Q: A histidine stands out at this site: it sits in a loop, and its ring can pack against a neighbor, hydrogen-bond or take up a positive charge. The target is molybdenum cofactor guanylyltransferase from Alcanivoracaceae, perhaps only one domain of it, and the binder is a 63-residue minibinder. Here are the two sequences the discussion starts from.
Target sequence: MSHYTLIILAGGAGRRMGGADKGLLPWHGQPVVQHLLQRFNDASQHLLVVNRHLAEYRALAAPFGAQVLQDQSEALLGPLAGLQAALSAARCAQCVLLPCDMPRLPATLPRQLCAARLDTADIAVLHDGQRLQPLCMALDSGYWQQNLDSWLNDRDRSVHGWLRDKPIRPVQCNEAARDAFANLNYPDEWTSG
Starting binder sequence: MIRIEAEDVSEEELREMLELARNFLSEFGEDLGDYSLRAYRKGDRVYASLESEERSVVLVRIL

The predicted pose of the binder on its target:
């Protein structure tokens, strides 16, 4: 089994939820990020990137040995800033980035993304059949820690825009679950199962 | 314009890879017709190698 560092971007603002912290909203009776930590507990390291509610995230993370990284620049510069901060803390060469608002991601996804990479610079990115899911990726920590800085100029800072000229490897998984890659967008979705 | 080679893939698997390739390229404003595509199976995975004058991409479907 290859070792990987799991990086969860947990602190995104939920505009449709009145600015609530999406990672802490309940889903099936627990904060949504807790479901992800439980599902991907085979990671060698867990990193949660947050921009607020640090004490609450640390309490939630402690049973999993997960490290909480506070990075307020993500709110200003977007999710690539959160990734940059996490790559500096990564212990494994292979890193898997996941968003916190896709609670139905299959347990096999991180290892499938890691296995799809052939070269150090490859970024394996989930494709759901219709579009890329740019916040679901596997990449090398050392290589991208050194090379992520090039996107911080005055250009488009979106993950999709950043990926445009990168050596990406789109990966489609044959999923039986109808909504495996759905985001949580409305309050009533967070209480259903 | 598009050149297609297929090895050890069914007609349905090839159609699925072509659709995936088309959808991927369209997200970047590119047309499948500017590429050659080679589809092949390796284990439980189907690959599509896309090649043009300017770039090369390998897509993967995990069965």
């Amino acid at each position: 089994m290859s070792h990987y560092t799991l990086i969860i971007l947990a602190g995104g603002a939920g505009r449709r939820m009145g600015g609530a912290d999406k990672g802490l909203l309940p889903w099936h009776g627990q904060p949504v990020v807790q479901h992800l930590l439980q599902r991907f507990n085979d990671a060698s390291q867990h990193l949660l990137v947050v921009n607020r509610h640090l004490a609450e995230y640390r309490a939630l993370a402690a049973p999993f040995g997960a490290q909480v990284l506070q990075d307020q620049s993500e709110a200003l510069l977007g999710p690539l800033a959160g990734l940059q901060a996490a790559l500096s803390a990564a212990r494994c060469a292979q890193c898997v980035l996941l968003p916190c608002d896709m609670p139905r991601l299959p347990a096999t996804l991180p290892r499938q993304l890691c296995a799809a990479r052939l070269d150090t610079a490859d970024i394996a990115v989930l494709h759901d059949g219709q579009r890329l899911q740019p916040l679901c990726m596997a990449l090398d920590s050392g290589y991208w820690q050194q090379n992520l800085d090039s996107w911080l100029n005055d250009r488009d800072r979106s993950v999709h825009g950043w990926l445009r000229d990168k050596p990406i490897r789109p990966v489609q998984c044959n999923e039986a679950a109808r909504d495996a890659f759905a985001n949580l967008n409305y309050p009533d979705e967070w209480t259903s199962g | 314009m598009i050149r297609i080679e297929a090895e050890d893939v069914s007609e349905e698997e090839l159609r699925e890879m072509l659709e995936l390739a088309r959808n991927f390229l369209s997200e970047f404003g590119e047309d499948l017709g500017d590429y050659s595509l080679r589809a092949y199976r390796k284990g439980d995975r189907v690959y599509a190698s896309l090649e043009s004058e300017e770039r090369s991409v390998v897509l993967v479907r995990i069965l």
What does the binder meet there?

A: The histidine is the target's H127. Near it lie the loop G129 to L132, a helix carrying H160, L163 and R164, and a strand running from I168 to C173, with Q112, A115 and A116 on another helix. The binder uses two elements. Its helix 1 places L20, N23, F24, E27 and F28 over the loops and the H160 helix. Its strand 4, V57 to I62, lies along the target strand, where V60 and I62 pair backbone to backbone with P170, Q172 and N174. Nothing here comes from the bench: the structures and the effects on binding are all model predictions.

Q: Take the end of strand 4 first. What happens with I62V+L63F?

A: I62 packs on the target's Q112, V171 and C173, while L63, in the loop just after, only grazes N174. With both mutations, predicted affinity decreases sharply. The model no longer settles on a placement for the binder, so the new contacts can't be read. Valine is smaller than isoleucine and may fill the pocket less well, but L63F changed too, so the blame can't be assigned. The starting design remains the running best.

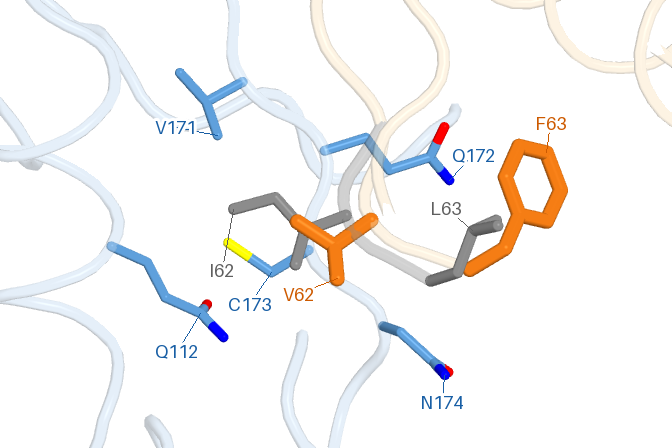
Close-up of I62V and L63F on the binder, old side chains in gray and new ones in orange, with the target's Q112, V171, Q172, C173 and N174 in blue. These views use one predicted model apiece and draw its polar contacts as dashes; the text follows the consensus of the predictions, so the two can differ.

Q: And V58F+R61A, also on strand 4?

A: V58 lightly touches the target's R169 and P170. R61 packs on Q172 and hydrogen-bonds to it. This design is expected to be a much weaker binder, again without a dependable placement. Alanine cannot make R61's side-chain hydrogen bond, which may contribute, though the bulkier F58 could matter as much. Neither mutation is kept.

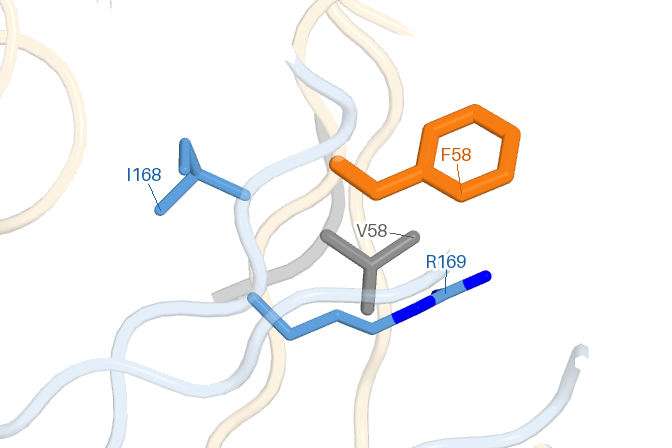
Close-up of V58F on the binder, with the target's I168 and R169.

Q: On helix 1, E27 faces the histidines. What about E27F+L59M?

A: E27 hydrogen-bonds to the side chains of H127 and H160 and to the backbone of L132, and packs on R131 and L132. L59, on strand 4, packs on P170. The design comes out behind in the prediction, by a clear margin. F27 packs on L132, P134 and H160, but the side-chain hydrogen bonds are gone; M59 still packs on P170. A likely reason is that phenylalanine can't replace glutamate's charge and polarity beside histidines and an arginine. The running best is unchanged.

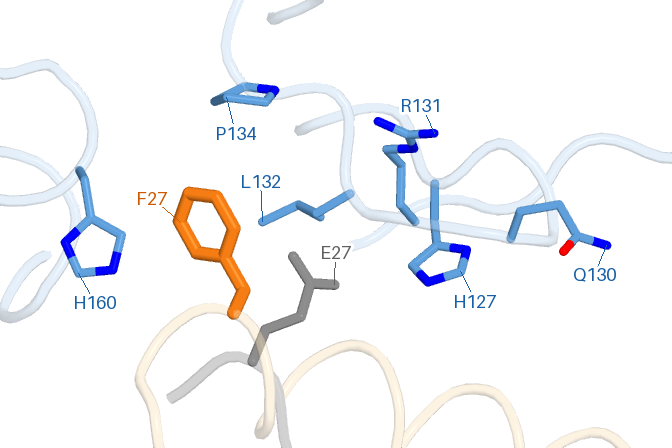
Close-up of E27F on the binder, with the target's H127, Q130, R131, L132, P134 and H160.

Q: Would a gentler change there behave differently, as in F24L+E27Q?

A: F24 packs on H127, L132, I168 and P170, and E27 has the contacts just described. Predicted affinity is much lower with the pair. L24 reaches only L132 and P170. Q27 still packs on R131 and L132 and bonds to L132's backbone, but its side-chain bonds to the two histidines are lost. Glutamine is close to glutamate in size yet uncharged, so the missing negative charge may matter, with the smaller L24 as a second suspect. Both mutations are dropped.

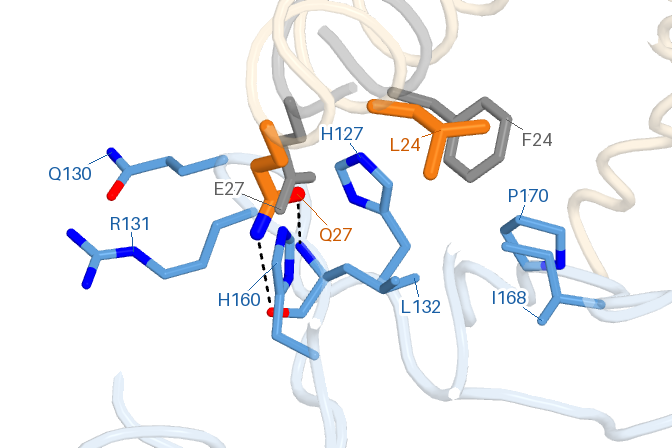
Close-up of F24L and E27Q on the binder, with the target's H127, Q130, R131, L132, H160, I168 and P170.

Q: What about the arginines, in R45K+R55Y?

A: R45, on strand 3, hydrogen-bonds to the backbone of A115. R55, in a loop, just brushes R164, a residue of the same charge. The prediction puts this design far behind, with no reliable placement. The contacts don't explain why: lysine keeps the charge at 45, and tyrosine removes a like-charge neighbor at 55. The starting arginines stay.

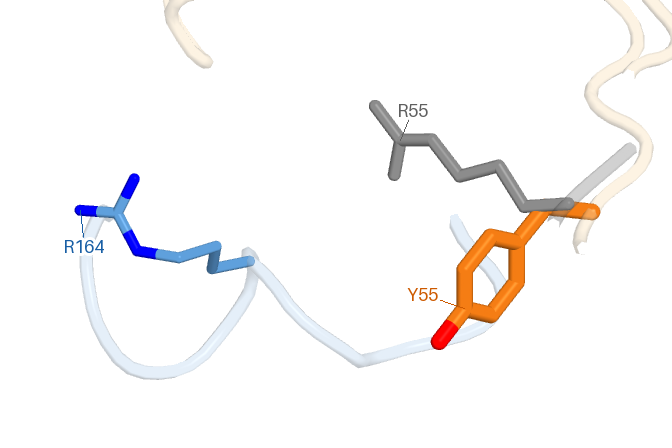
Close-up of R55Y on the binder, the variant laid onto the earlier design's pose, with the target's R164.

Q: Now one mutation on each element, F24V+V60I?

A: F24 has its broad contacts with H127, L132, I168 and P170. V60 contributes its backbone pairing with P170 and Q172, and its side chain has no listed packing. Here predicted affinity increases, and the design becomes the running best, carrying both mutations forward. I60 keeps the pairing and now packs on A116, R169 and V171, while V24 is left with L132 and P170. The larger greasy side chain at 60 probably helps, though the pair doesn't show what V24 does alone.

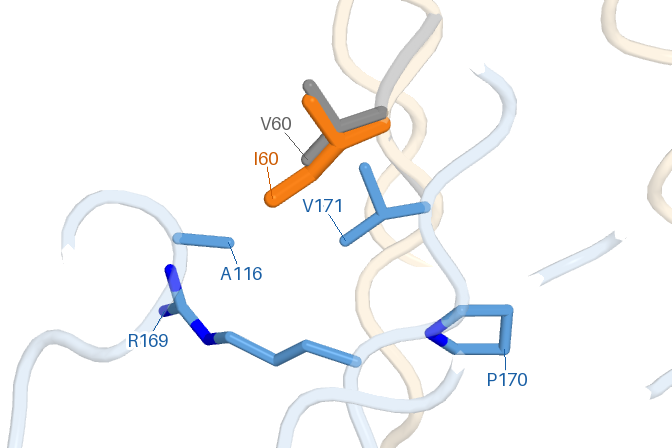
Close-up of V60I on the binder, with the target's A116, R169, P170 and V171.

Q: From that design, what does N23T+I62L do?

A: In the running best, N23 bonds to H127 and to the backbone of Q130, and I62 has its usual packing and pairing. The new design is predicted to be a far weaker binder. T23 keeps only the bond to H127, whereas L62 shows the same contacts as I62. Losing a polar contact at 23 may play a part, but leucine's different shape at 62 can't be excluded. Neither change is carried on.

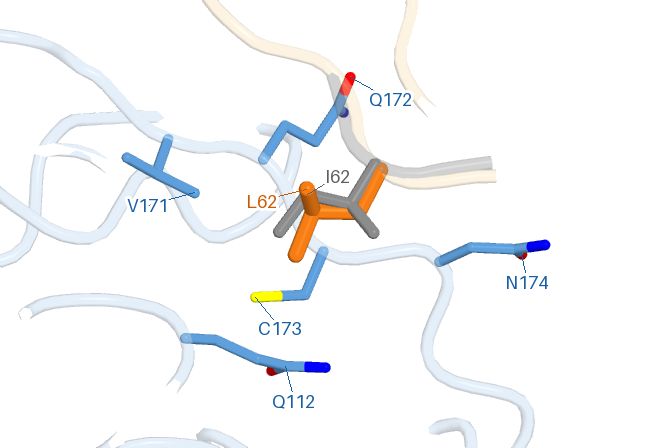
Close-up of I62L on the binder, with the target's Q112, V171, Q172, C173 and N174.

Q: And F28K+I62V?

A: F28 packs on L132, H160, R164 and I168, and its backbone bonds to R164. I62 packs on Q112, V171 and C173. The pair is predicted to destabilize the complex severely, and the binder has no trustworthy placement. K28 would put a positive charge near R164 in place of an aromatic ring, a plausible source of trouble, but I62V is present as well. The running best keeps F28 and I62.

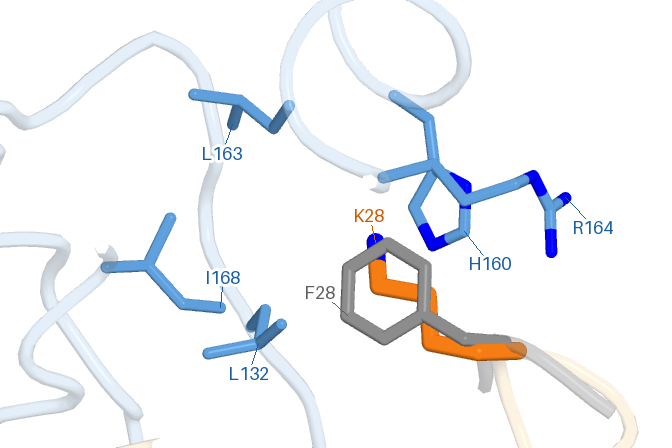
Close-up of F28K on the binder, the variant laid onto the earlier design's pose, with the target's L132, H160, L163, R164 and I168.

Q: What if position 24 goes back to phenylalanine, in V24F+R61Q?

A: V24 packs on L132 and P170; R61 packs on and bonds to Q172. Predicted affinity falls steeply. Yet F24 regains H127 and I168, E27 regains its bond to H127, and Q61 bonds to both Q172 and N174. So the longer contact list doesn't account for the result. One real difference is that glutamine lacks arginine's charge. V24 and R61 stay.

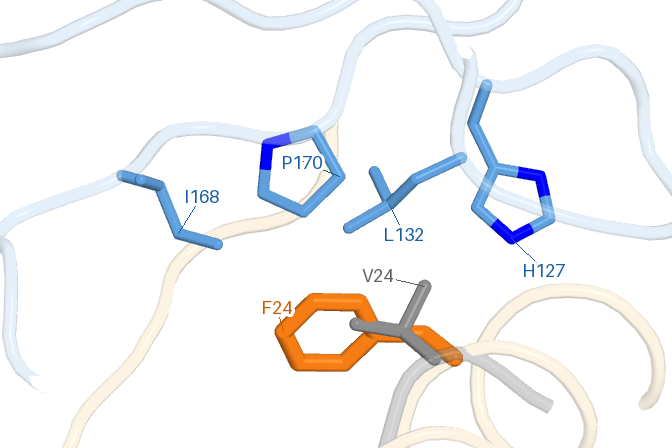
Close-up of V24F on the binder, with the target's H127, L132, I168 and P170.

Q: Then I60V+R61N, which returns position 60 to valine?

A: I60 packs on A116, R169 and V171 besides its backbone pairing, and R61 works against Q172. This design lands far behind in the prediction. V60 keeps the pairing but loses all that packing, and N61 bonds to N174 instead of Q172. The smaller side chain at 60 probably leaves less greasy surface covered, though the shorter, uncharged N61 may share the cost. The running best holds on to I60.

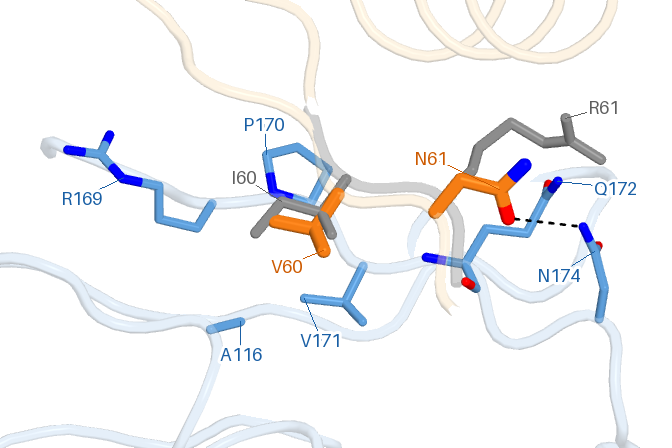
Close-up of I60V and R61N on the binder, with the target's A116, R169, P170, V171, Q172 and N174.

Q: How about charges at two greasy spots, F28D+V57R?

A: F28 packs on L132, H160, R164 and I168, and V57 packs on P170. With both replaced, the design is expected to bind far more weakly, and its placement is lost. Aspartate could in principle suit nearby R164, but it is small and charged where an aromatic ring covered greasy neighbors. V57R may hurt too. Both original residues remain.

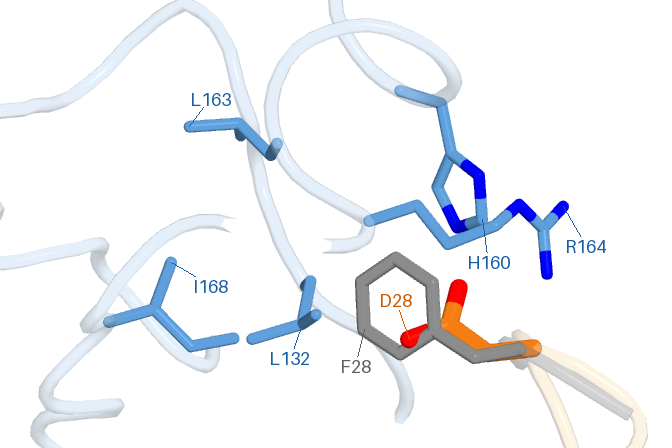
Close-up of F28D on the binder, the variant laid onto the earlier design's pose, with the target's L132, H160, L163, R164 and I168.

Q: And R45N+I62A?

A: By now R45 scarcely reaches A115, while I62 still packs on Q112, V171 and C173. Predicted affinity drops by a large amount. N45 has no lasting contact, and A62 keeps the backbone pairing but none of the side-chain packing. The lost greasy bulk at 62 is the likelier cause, since R45 had little to lose. The running best stands.

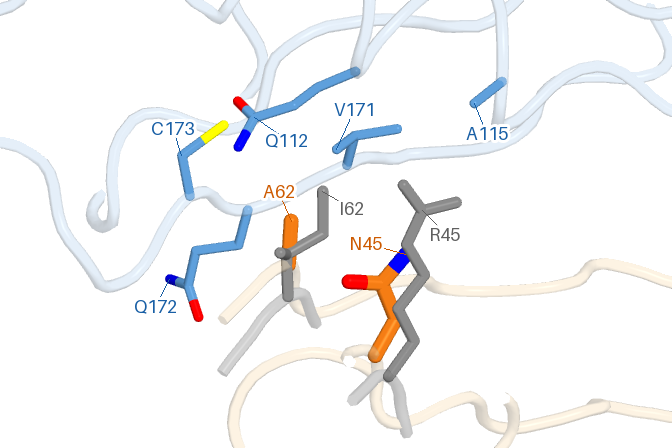
Close-up of R45N and I62A on the binder, with the target's Q112, A115, V171, Q172 and C173.

Q: What do two large aromatics do, in G29W+R61Y?

A: G29, in the loop after helix 1, has no steady contact with the target. R61 packs on and bonds to Q172. The model expects a much weaker binder and gives no dependable placement. Tryptophan is very bulky for a glycine position, and tyrosine removes the charge at 61; either could be responsible. Neither is adopted.

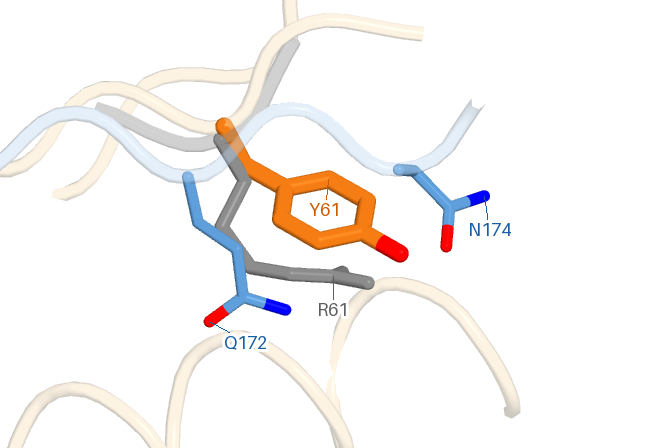
Close-up of R61Y on the binder, with the target's Q172 and N174.

Q: Next, L20M+R61K?

A: L20, on helix 1, packs on H127 and Q172, and R61 has its contacts with Q172. This design comes out ahead in the prediction and becomes the running best, with both mutations kept. M20 adds P170 to its packing. K61 still packs on Q172 but no longer bonds to it. Methionine's long, flexible side chain may explain the extra reach, and lysine preserves the positive charge; their shares can't be separated.

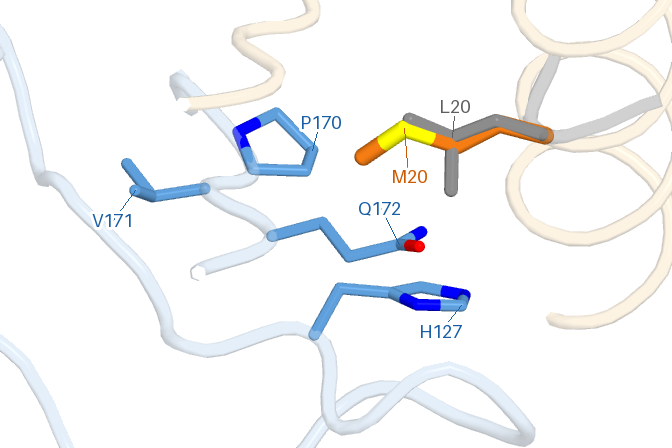
Close-up of L20M on the binder, with the target's H127, P170, V171 and Q172.

Q: And V24I+I62V on top of that?

A: V24 packs on L132 and P170, I62 on Q112, V171 and C173. Predicted affinity is far lower. I24 actually gains H127, but V62 loses its side-chain packing and keeps only the backbone pairing, and I60 no longer packs on R169. The shorter side chain at 62 is a reasonable suspect, with V24I not cleared. Both are left out.

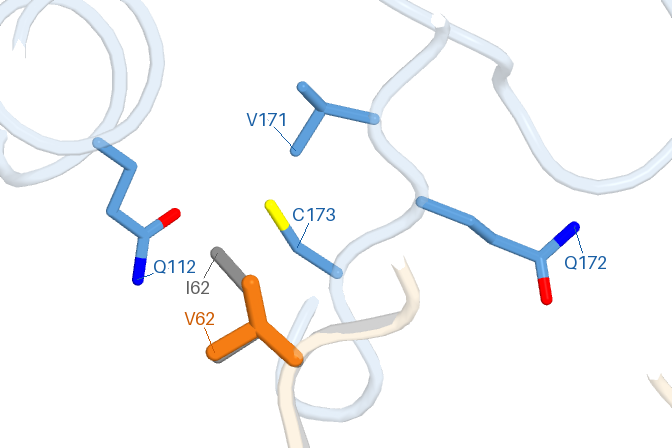
Close-up of I62V on the binder, with the target's Q112, V171, Q172 and C173.

Q: What about swapping polar for greasy, in N23L+Y47V?

A: N23 bonds to H127 and to the backbone of Q130. Y47, on strand 3, only skims R169. The pair is predicted to stabilize the complex, so it is carried into a new running best. L23 packs on H127 and Q130 in place of the hydrogen bonds, M20 also reaches V171, and V24 loses L132. V47 has no steady contact. Greasy packing against the histidine ring may outweigh the lost polar bonds, though Y47V might contribute.

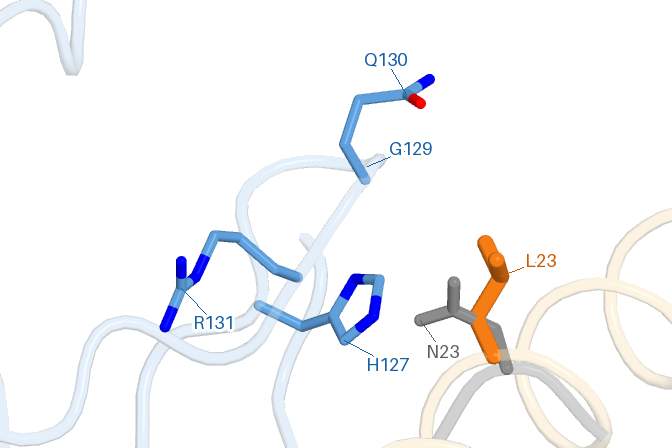
Close-up of N23L on the binder, with the target's H127, G129, Q130 and R131.

Q: And E30L+G33D, in the loop after helix 1?

A: Neither E30 nor G33 has a steady contact with the target. Predicted affinity is essentially unchanged, so the running best stays as it is. L30 and D33 don't touch the target either; the one gain is F28 packing on L163. Residues this far from the interface would be expected to have little direct effect.

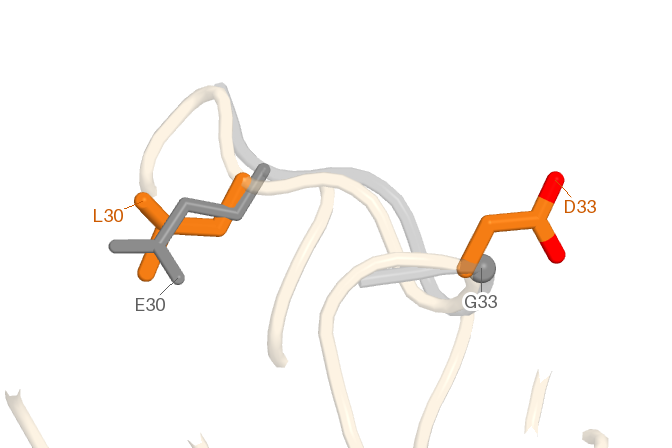
Close-up of E30L and G33D on the binder, with no target residue near enough to be drawn.

Q: Which design finishes as the best?

A: The one carrying F24V, V60I, L20M, R61K, N23L and Y47V. Its predicted affinity is far higher than the starting design's, and its modelled placement is confident. Whether it binds in reality is unknown.
Best design sequence: MIRIEAEDVSEEELREMLEMARLVLSEFGEDLGDYSLRAYRKGDRVVASLESEERSVVLIKIL

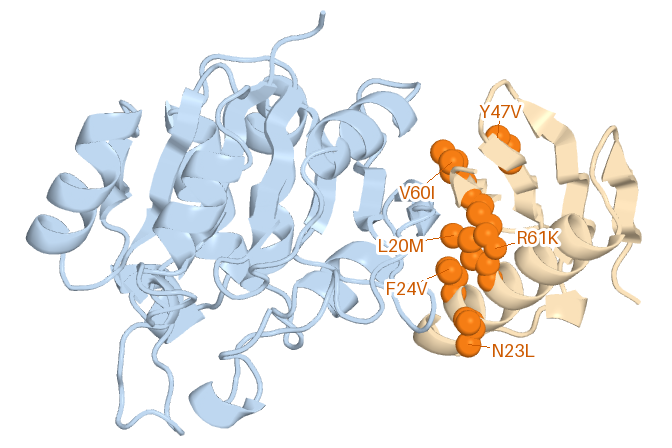
The whole complex, target in pale blue and binder in pale orange, with the side chains that differ from the starting design shown as orange spheres.

Q: So what does this target want from a binder?

A: Along strand 4, the predictions favor greasy side chains over the target strand. Isoleucine at 60 comes out ahead of valine in both directions of the swap. At 62, valine, leucine and alanine all accompany large losses, so isoleucine looks best, though it never changed alone. Position 61 seems to want a long, positively charged residue: lysine sits in the best design, while alanine, glutamine, asparagine and tyrosine all came with losses.

On helix 1, the predictions favor glutamate at 27, near H127, H160 and R131; both phenylalanine and uncharged glutamine fell behind. They favor phenylalanine at 28, where lysine and aspartate each came with a lost placement. Methionine at 20 and leucine at 23 suit the surface around H127. Valine at 24 is in the best design, but the contacts don't show why it should be preferred to larger residues.

What to avoid, then, is charge at 28, loss of charge at 27 or 61, and trimming at 60 or 62. Keeping R45 and R55 is also the cautious choice, though the reason is unclear. Nearly every one of these lessons comes from paired mutations, so each is a lead to test singly. A longer contact list, as V24F+R61Q shows, doesn't guarantee a better prediction.